# Reading an antibody interface on a xylan-binding domain

The target was a carbohydrate-binding module xylan-binding domain-containing protein, possibly just one domain of it: MPFAIVAFDDTQKSVTGTTETEIKYTRFANTVIKWTQMMIVATLWVSGGTGYLKIYIDSETSPRLQFSTTLTSETRFQDTFSIGDLSAGIHTVRVKLVNSGSYVTYNKLLEVYVR

The starting binder was an antibody Fv: VH: EVQLQQSGPELVKPGASVKMSCKASGYDITDDATHWVKQKPGQGLEWIGYIFAEFDLIKYNEKFKGKATLTSDKSSSTAYMELSSLTSEDSAVYYCAREDDFDYWGQGTLVTVSA VL: DIVMTQSPATLSVTPGDRVSLSCRASQSVSKYVHWYRQKSHESPRLLIKYATELESGIPSRFSGSGSGSDFTLSINSVEPEDVGVYYCQNIFSSSPTFGSGTKLEIK

The predicted pose of the binder on its target:
């Protein structure tokens, strides 16, 4: 079963420093035909240090995915995880950024796919 | 019916490489992630990595970077793992498993590295 | 990486006993935990999906509970065929790590 895109956001967002900060969120519907997997495509880069981009579902306190980079040019990341326990209805994907030091961390592309 | 059939046992010398296979029946192996798991004799399960070939996505446990190489072949519906620079620490049973269900495991490939 | 900690390492029981096997995650994994039994010389067999869902074909004496970081596999009345090593697995992230296992033995 192929992945369907459920969200796209290419607005550039950034966070300076070590305080983990939500910079994007998007909603998707989990249907009566229950989705089992999510795939995230995102871009990430930094002004310095190590930048982290973290993906959360709903109010979960642990990230489903964590991407990191020390590169100063926009770098693409992609990974998948299970959503097979999500109830029917509306759910939220939340994106947070943080840096290891007093540097800027950037995100531009966010694509969210399910199947 | 979904099945994962792994290649037979291997007896190899230190310093050599070995390549084992995991053939999928009932689905196209490139259409899902295939995970690889190591189990040394009398020990637990250790995740090596996965390959999701449809999206050119390969992820390794950091411990196995440089040791394991994951590939697949769509035409034969077969995933492969190659282990390089073998030592006695690589003697183990190696399993493949399909992501999400994890109820479909191969029967395991025994690798014995004999000095 | 998410570390899955299982206890006890070995559990010796009498047939008919009720047993509980513990699995703790190093961070919250919601209900994204699978449980397996591995018999000698076999691949792992899935018992419980998503912390609580009994896999098709698995006897009802097996059950799972928990959410967040603490999970339990229960066997209501142990039978001799239940001998083996039990593993929990995190399936919350894309790096599905396993616990160290609990060996179940019959006295």
């Amino acid at each position: 079963m192929p992945f369907a895109i459920v969200a796209f956001d290419d607005t550039q967002k950034s966070v300076t420093g070590t305080t983990e900060t939500e910079i994007k969120y998007t909603r998707f519907a989990n249907t009566v035909i229950k989705w089992t997997q999510m795939m995230i495509v995102a871009t990430l880069w930094v002004s310095g240090g190590t930048g982290y981009l973290k993906i959360y579902i709903d109010s979960e306190t642990s990230p489903r995915l964590q991407f990191s980079t020390t590169l100063t040019s926009e770098t693409r990341f992609q990974d998948t995880f299970s959503i097979g326990d999500l109830s029917a209805g509306i759910h939220t994907v939340r994106v947070k950024l943080v840096n290891s030091g007093s540097y800027v961390t950037y995100n531009k592309l966010l694509e969210v796919y399910v199947r | 019916e979904v099945q994962l059939q792994q290649s037979g046992p291997e007896l190899v010398k230190p310093g050599a490489s070995v390549k084992m296979s995991c053939k999928a029946s009932g689905y196209d192996i490139t259409d899902d992630a295939t995970h690889w798991v190591k189990q040394k004799p009398g020990q637990g399960l250790e995740w090596i990595g996965y390959i999701f070939a449809e999206f050119d996505l390969i992820k390794y446990n950091e411990k196995f970077k440089g040791k394991a190489t994951l590939t697949s072949d769509k035409s034969s519906s077969t995933a492969y793992m190659e282990l390089s620079s073998l030592t006695s620490e690589d003697s183990a049973v190696y399993y493949c498993a399909r992501e999400d269900d994890f109820d479909y495991w191969g029967q395991g490939t025994l690798v014995t590295v004999s000095a | 990486d998410i570390v899955m900690t299982q206890s006890p390492a070995t559990l010796s029981v009498t047939p008919g006993d009720r047993v509980s096997l513990s699995c703790r995650a190093s961070q919250s994994v919601s209900k994204y935990v699978h449980w397996y039994r591995q018999k000698s010389h076999e691949s792992p067999r899935l018992l419980i999906k998503y912390a609580t869902e009994l896999e098709s074909g698995i006897p009802s004496r097996f059950s799972g509970s928990g959410s967040g970081s603490d999970f339990t596999l229960s066997i209501n009345s142990v039978e001799p065929e239940d001998v083996g090593v039990y593993y929990c697995q995190n399936i919350f992230s894309s790096s599905p790590t396993f616990g160290s296992g609990t060996k179940l033995e019959i006295k």

Binder residues are marked HC (heavy chain) or LC (light chain) and numbered sequentially along each chain. Unmarked residues belong to the target. All structures and outcomes here are a model's predictions, plausible but never measured.

The site spanned strands and loops. HC faced Phe3, Gln37, Met39, Arg115 and the strand from Gln78 to Thr80. LC reached Asp79, the stretch from Glu60 to Arg64, and Ser82 through Asp85. Each round was compared with the parent, the best design up to that point.

## Round 1: LC Ile91→Val

LC Ile91, in CDR-L3, only grazed Ser82. With valine swapped in, the binder was predicted to be far weaker.

The model could not place the variant reliably. So light a contact hardly explains this, though the missing methyl group may have supported the loop.

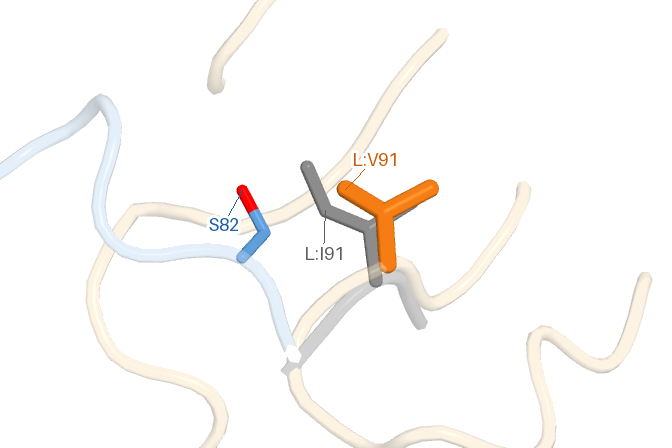
LC Ile91→Val beside Ser82, with the old side chain in gray, the new one in orange and the target in blue. Here and below, any dashes link polar atoms that lie close in one sampled model; a bond that most other predictions lack is treated as absent in the text.

## Round 2: LC Ile91→His

The same isoleucine at the edge of Ser82 became a polar ring. This was expected to be a much worse binder.

Again no dependable pose emerged. With both a smaller and a more polar residue faring badly, isoleucine's particular shape seemed to matter.

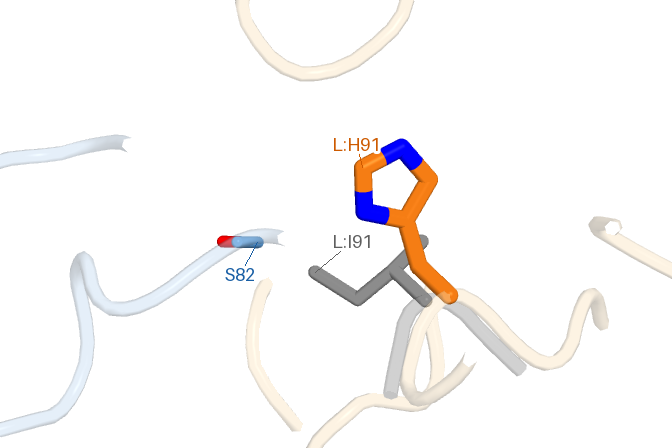
LC Ile91→His near Ser82.

## Round 3: LC Phe92→Tyr/LC Ser93→Val

LC Phe92 lay against Glu60, Ser62, Pro63 and Arg64, while LC Ser93 brushed Arg64. Against the parent, the pair was predicted to be better, and it became the new parent.

LC Tyr92 gave up Pro63 but kept the other packing, adding hydrogen bonds to Glu60 and the Ser62 backbone. LC Val93 rested on Arg64. A hydroxyl plausibly suited this polar patch, but neither replacement could be credited alone.

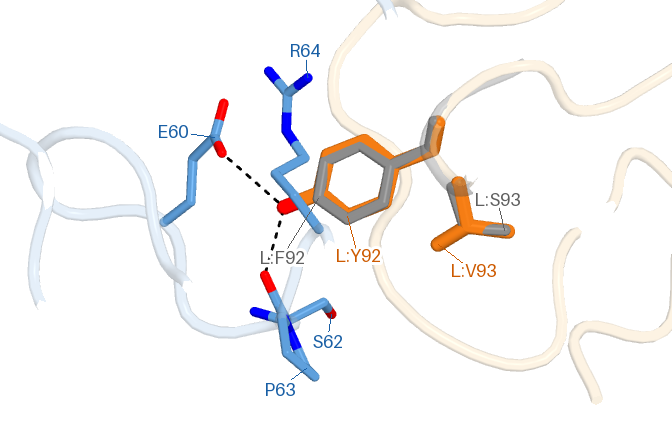
LC Phe92→Tyr/LC Ser93→Val with Glu60, Ser62, Pro63 and Arg64.

## Round 4: LC Ser30→Asn

LC Ser30, in CDR-L1, made a glancing contact with Glu60. The asparagine variant's predicted binding fell far short of the parent's.

Its placement was uncertain. The larger amide may have been awkward here, but the old contact offered little explanation.

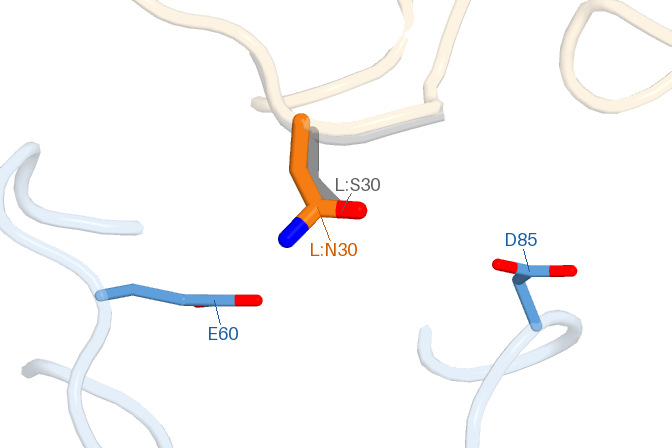
LC Ser30→Asn overlaid on the parent's pose, with Glu60 and Asp85.

## Round 5: HC Glu99→Asp/LC Tyr92→Lys

HC Glu99 hydrogen-bonded to Gln37, and LC Tyr92 held Glu60, Ser62 and Arg64. The double variant was predicted to bind much less strongly.

No convincing complex formed in the model. Aspartate might not have reached Gln37, and lysine traded a ring for a positive charge near Arg64. Either could have been responsible.

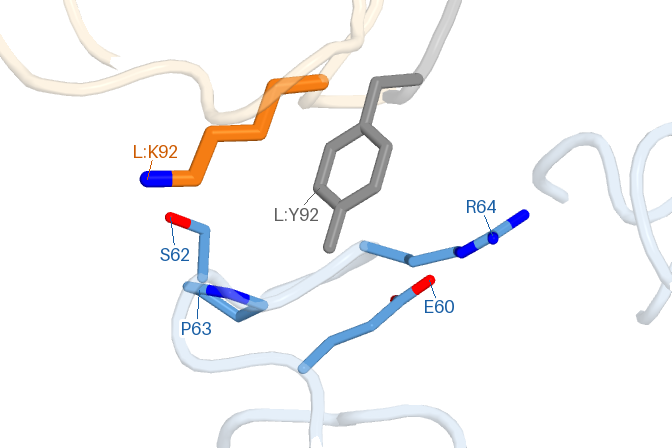
The LC Tyr92→Lys replacement with Glu60, Ser62, Pro63 and Arg64.

## Round 6: LC Ser94→Asn

LC Ser94 made a hydrogen bond to Asp79. Swapping in asparagine left a far weaker binder, by prediction.

The pose became unreliable. Asparagine can also donate hydrogen bonds, so serine's short reach may have been what fitted.

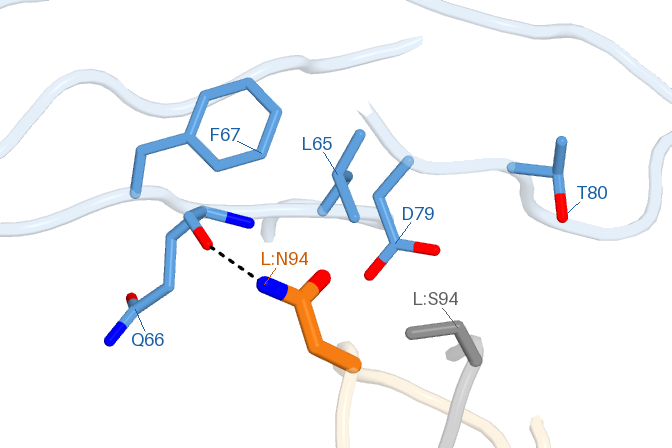
LC Ser94→Asn among Leu65, Gln66, Phe67, Asp79 and Thr80.

## Round 7: LC Tyr50→Trp

LC Tyr50, in CDR-L2, hydrogen-bonded to Ser82 and lay over Gly84 and Asp85. Tryptophan was expected to make a much poorer binder.

The model settled on no clear arrangement. The broader ring lacked the hydroxyl and may have crowded the target's loop.

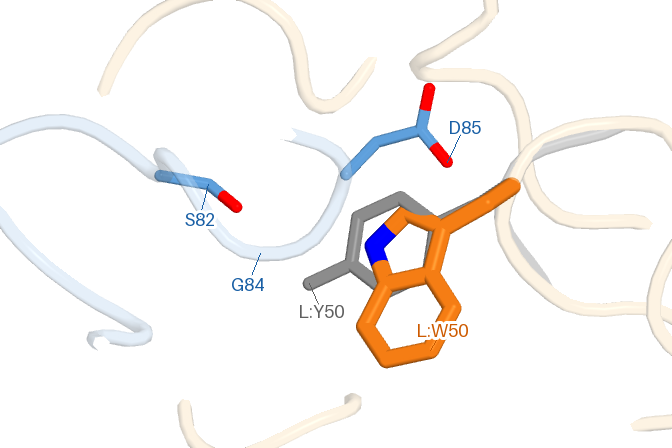
LC Tyr50→Trp superimposed on the parent's pose, with Ser82, Gly84 and Asp85.

## Round 8: HC Lys59→Arg

HC Lys59, in CDR-H2, formed a salt bridge with Asp79. Relative to the parent, arginine was computed to be far worse.

There was no trustworthy pose despite the conserved charge. Asp79 also engaged HC Tyr50 and LC Ser94 in the starting design, perhaps leaving little room for a wide guanidinium group.

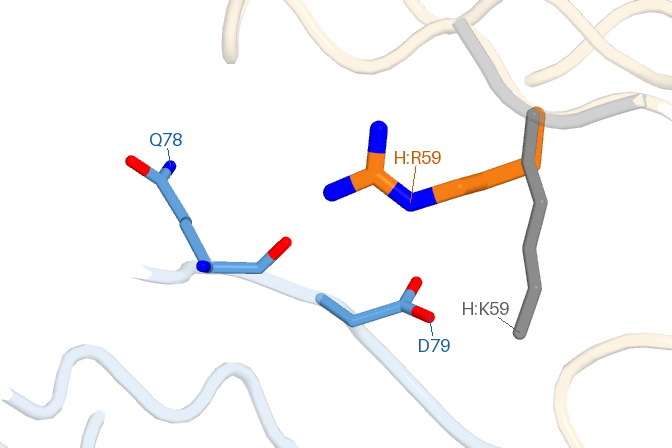
HC Lys59→Arg laid over the parent's pose, with Gln78 and Asp79.

## Round 9: LC Val93→Thr

LC Val93 leaned on Arg64. The threonine variant's predicted binding surpassed the parent's, and it was carried forward.

LC Thr93 only skimmed Pro63 and Arg64, so the contacts did not account for the gain. Threonine keeps valine's branched shape, and its hydroxyl may have suited the polar surroundings.

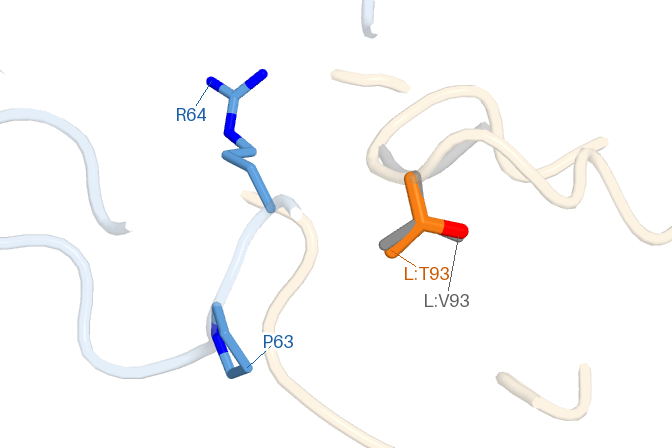
LC Val93→Thr next to Pro63 and Arg64.

## Round 10: HC Leu57→Phe/LC Thr93→Asn

HC Leu57 packed against Gln78, and LC Thr93 lightly touched Pro63 and Arg64. This variant was expected to bind less strongly.

Yet HC Phe57 spread across Met39, Gln78, Asp79 and Thr80, and LC Asn93 sat against Arg64. More contact did not mean better predicted binding, and the cost could not be assigned to either replacement.

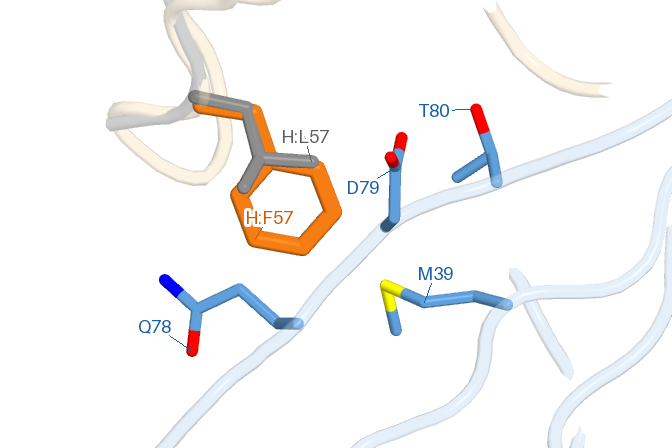
HC Leu57→Phe with Met39, Gln78, Asp79 and Thr80.

## Round 11: LC Tyr92→Leu

LC Tyr92 packed against Glu60, Ser62 and Arg64, hydrogen-bonding to the first two. With leucine in its place, the binder was expected to be far weaker.

The variant could not be docked with confidence. Leucine offered neither a flat ring nor a hydroxyl, suggesting that hydrophobicity alone was not enough.

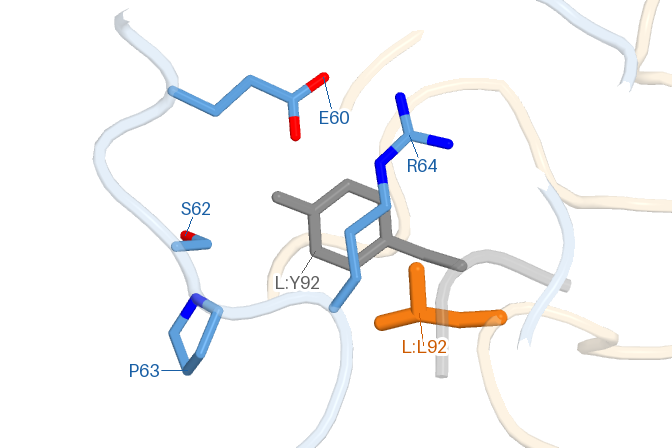
LC Tyr92→Leu facing Glu60, Ser62, Pro63 and Arg64.

## Round 12: HC Leu57→Pro/LC Thr93→Trp

HC Leu57 rested on Gln78, while LC Thr93 sat at the fringe of Pro63 and Arg64. Together the replacements were predicted to give a much worse binder.

No reliable pose remained. Proline could have distorted CDR-H2, or tryptophan could have overfilled its spot in CDR-L3.

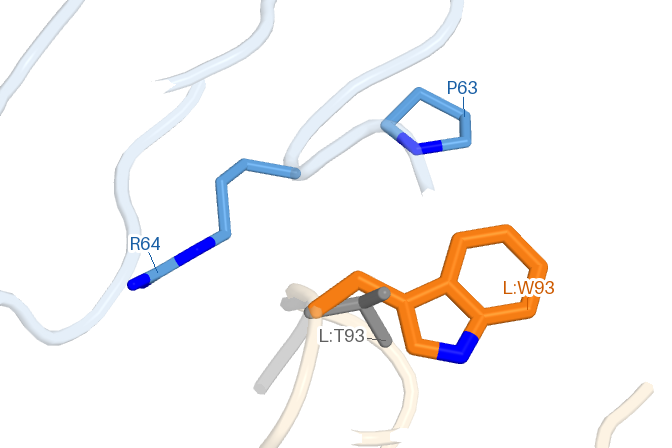
LC Thr93→Trp overlaid on the parent's pose, with Pro63 and Arg64.

## Round 13: LC Tyr32→Ala

LC Tyr32 packed against Arg64, Ser82, Ile83 and Asp85, with hydrogen bonds to Arg64 and the Asp85 backbone. Compared with the parent, alanine was predicted to be better, and it was kept.

LC Ala32 touched only Asp85, but the interface rearranged. LC Ser30 gained a hydrogen bond to Asp85, and HC Leu57 reached Asp79. LC Glu53 left the like charge of Asp85 and formed a salt bridge with Lys34. Hydrogen bonds from the LC Ser28 backbone to Ser62 and from LC Tyr50 to Ser82 were lost. Removing the ring may have let the chains settle with better charge pairing.

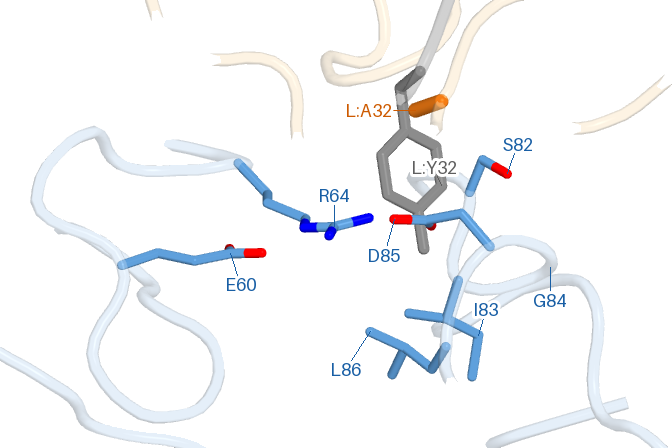
LC Tyr32→Ala with Glu60, Arg64 and the stretch from Ser82 to Leu86.

## Round 14: HC Leu57→Thr

HC Leu57 now lay against both Gln78 and Asp79. The threonine variant underperformed the parent in predicted binding.

HC Thr57 and the HC Phe55 backbone each gained a hydrogen bond to Gln78. These apparently did not repay the lost packing, perhaps because polar groups must shed water to pair.

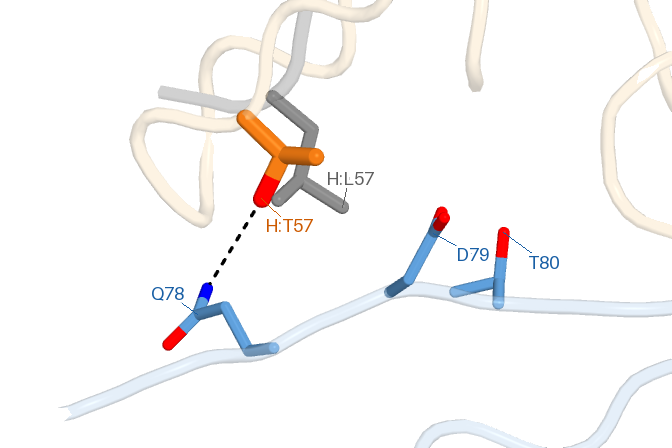
HC Leu57→Thr beside Gln78, Asp79 and Thr80.

## Round 15: HC Asp100→Trp

HC Asp100, in CDR-H3, scarcely reached Thr36. The tryptophan variant was predicted to bind more strongly, and it became the parent.

The indole covered Gln37, Thr80, Phe81 and Ser82 and hydrogen-bonded to Thr80. HC Tyr50 gained hydrogen bonds to Thr80 and its backbone, and HC Glu99 formed a salt bridge with Arg115. A large ring seemed to fill space that aspartate had left unused.

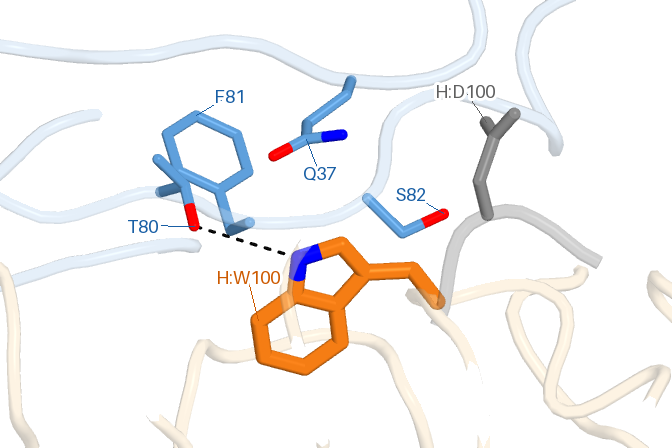
HC Asp100→Trp with Gln37, Thr80, Phe81 and Ser82, the old binder laid onto the new pose.

## Round 16: HC Asp31→Asn

HC Asp31, in CDR-H1, hydrogen-bonded to Arg115 through its backbone. With asparagine swapped in, predicted binding was about the same, so the parent stayed.

The bond survived, which made sense for a contact that did not use the side chain.

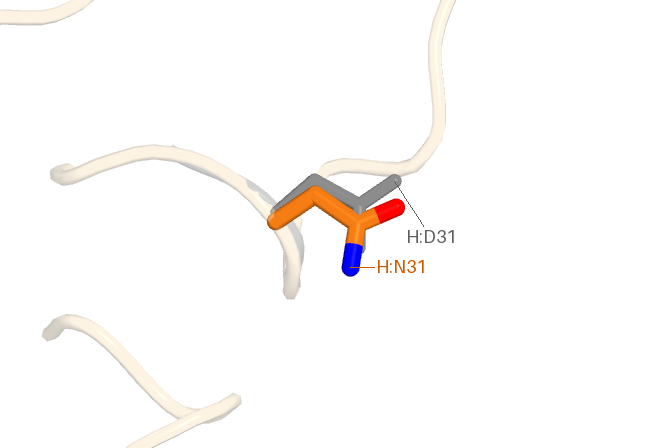
HC Asp31→Asn, with no target residue near enough to draw.

## Round 17: HC Asp32→Ile

HC Asp32 formed a salt bridge with Arg115. Isoleucine was expected to be a neutral change, and the parent was retained.

HC Ile32 only brushed Arg115. The bridge was apparently dispensable, possibly because HC Glu99 offered that arginine another partner.

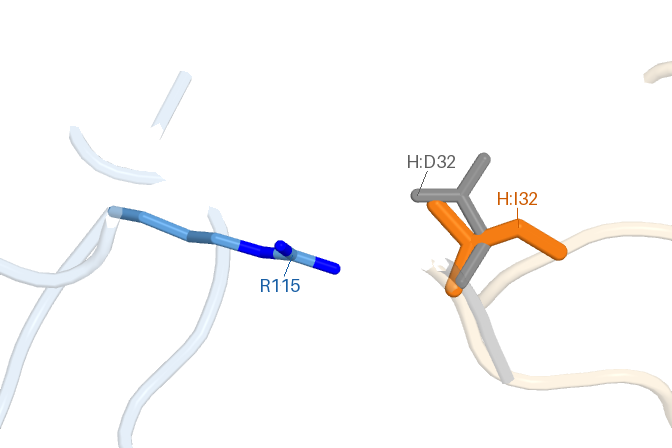
HC Asp32→Ile next to Arg115.

## The final design

The best design came from round 15: VH: EVQLQQSGPELVKPGASVKMSCKASGYDITDDATHWVKQKPGQGLEWIGYIFAEFDLIKYNEKFKGKATLTSDKSSSTAYMELSSLTSEDSAVYYCAREWDFDYWGQGTLVTVSA VL: DIVMTQSPATLSVTPGDRVSLSCRASQSVSKAVHWYRQKSHESPRLLIKYATELESGIPSRFSGSGSGSDFTLSINSVEPEDVGVYYCQNIYTSSPTFGSGTKLEIK

It carried HC Asp100→Trp/LC Tyr32→Ala/LC Phe92→Tyr/LC Ser93→Thr. It was predicted to bind far better than the starting Fv, with a confidently modelled interface.

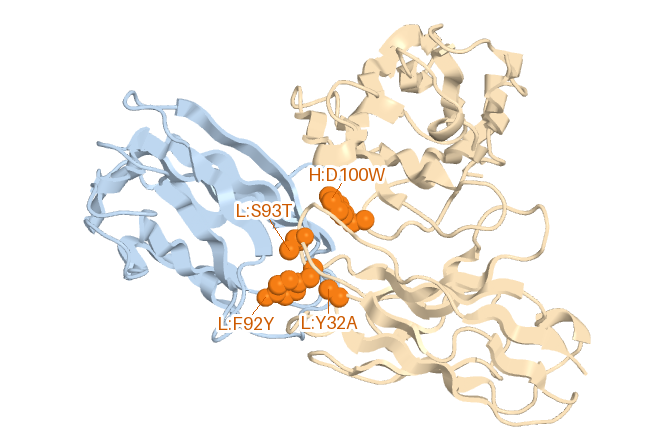
The final complex, with the target in pale blue, the binder in pale orange and the changed side chains as orange spheres.

## What this target wants

The predictions favored aromatic rings in two places: HC Trp100 across Gln37 and Thr80 to Ser82, and LC Tyr92 against Glu60, Ser62 and Arg64. Both combined packing with hydrogen bonding. HC Phe52 and HC Phe55 covered Phe3, though neither was varied.

Around Asp79, the model preferred HC Lys59 for the salt bridge, LC Ser94 for a short hydrogen bond and HC Leu57 for packing. It also favored small residues at LC Ala32 and LC Ser30 beside Asp85, and LC Thr93 near Arg64. LC Glu53 paired with Lys34 and HC Glu99 with Arg115, while the charges of HC Asp31 and HC Asp32 each looked optional.

The predictions argued against disturbing LC Ile91, enlarging LC Ser30, LC Tyr50, LC Ser94 or HC Lys59, and removing the ring of LC Tyr92. Here, a conservative replacement was not necessarily safe, and extra contacts did not guarantee better predicted binding.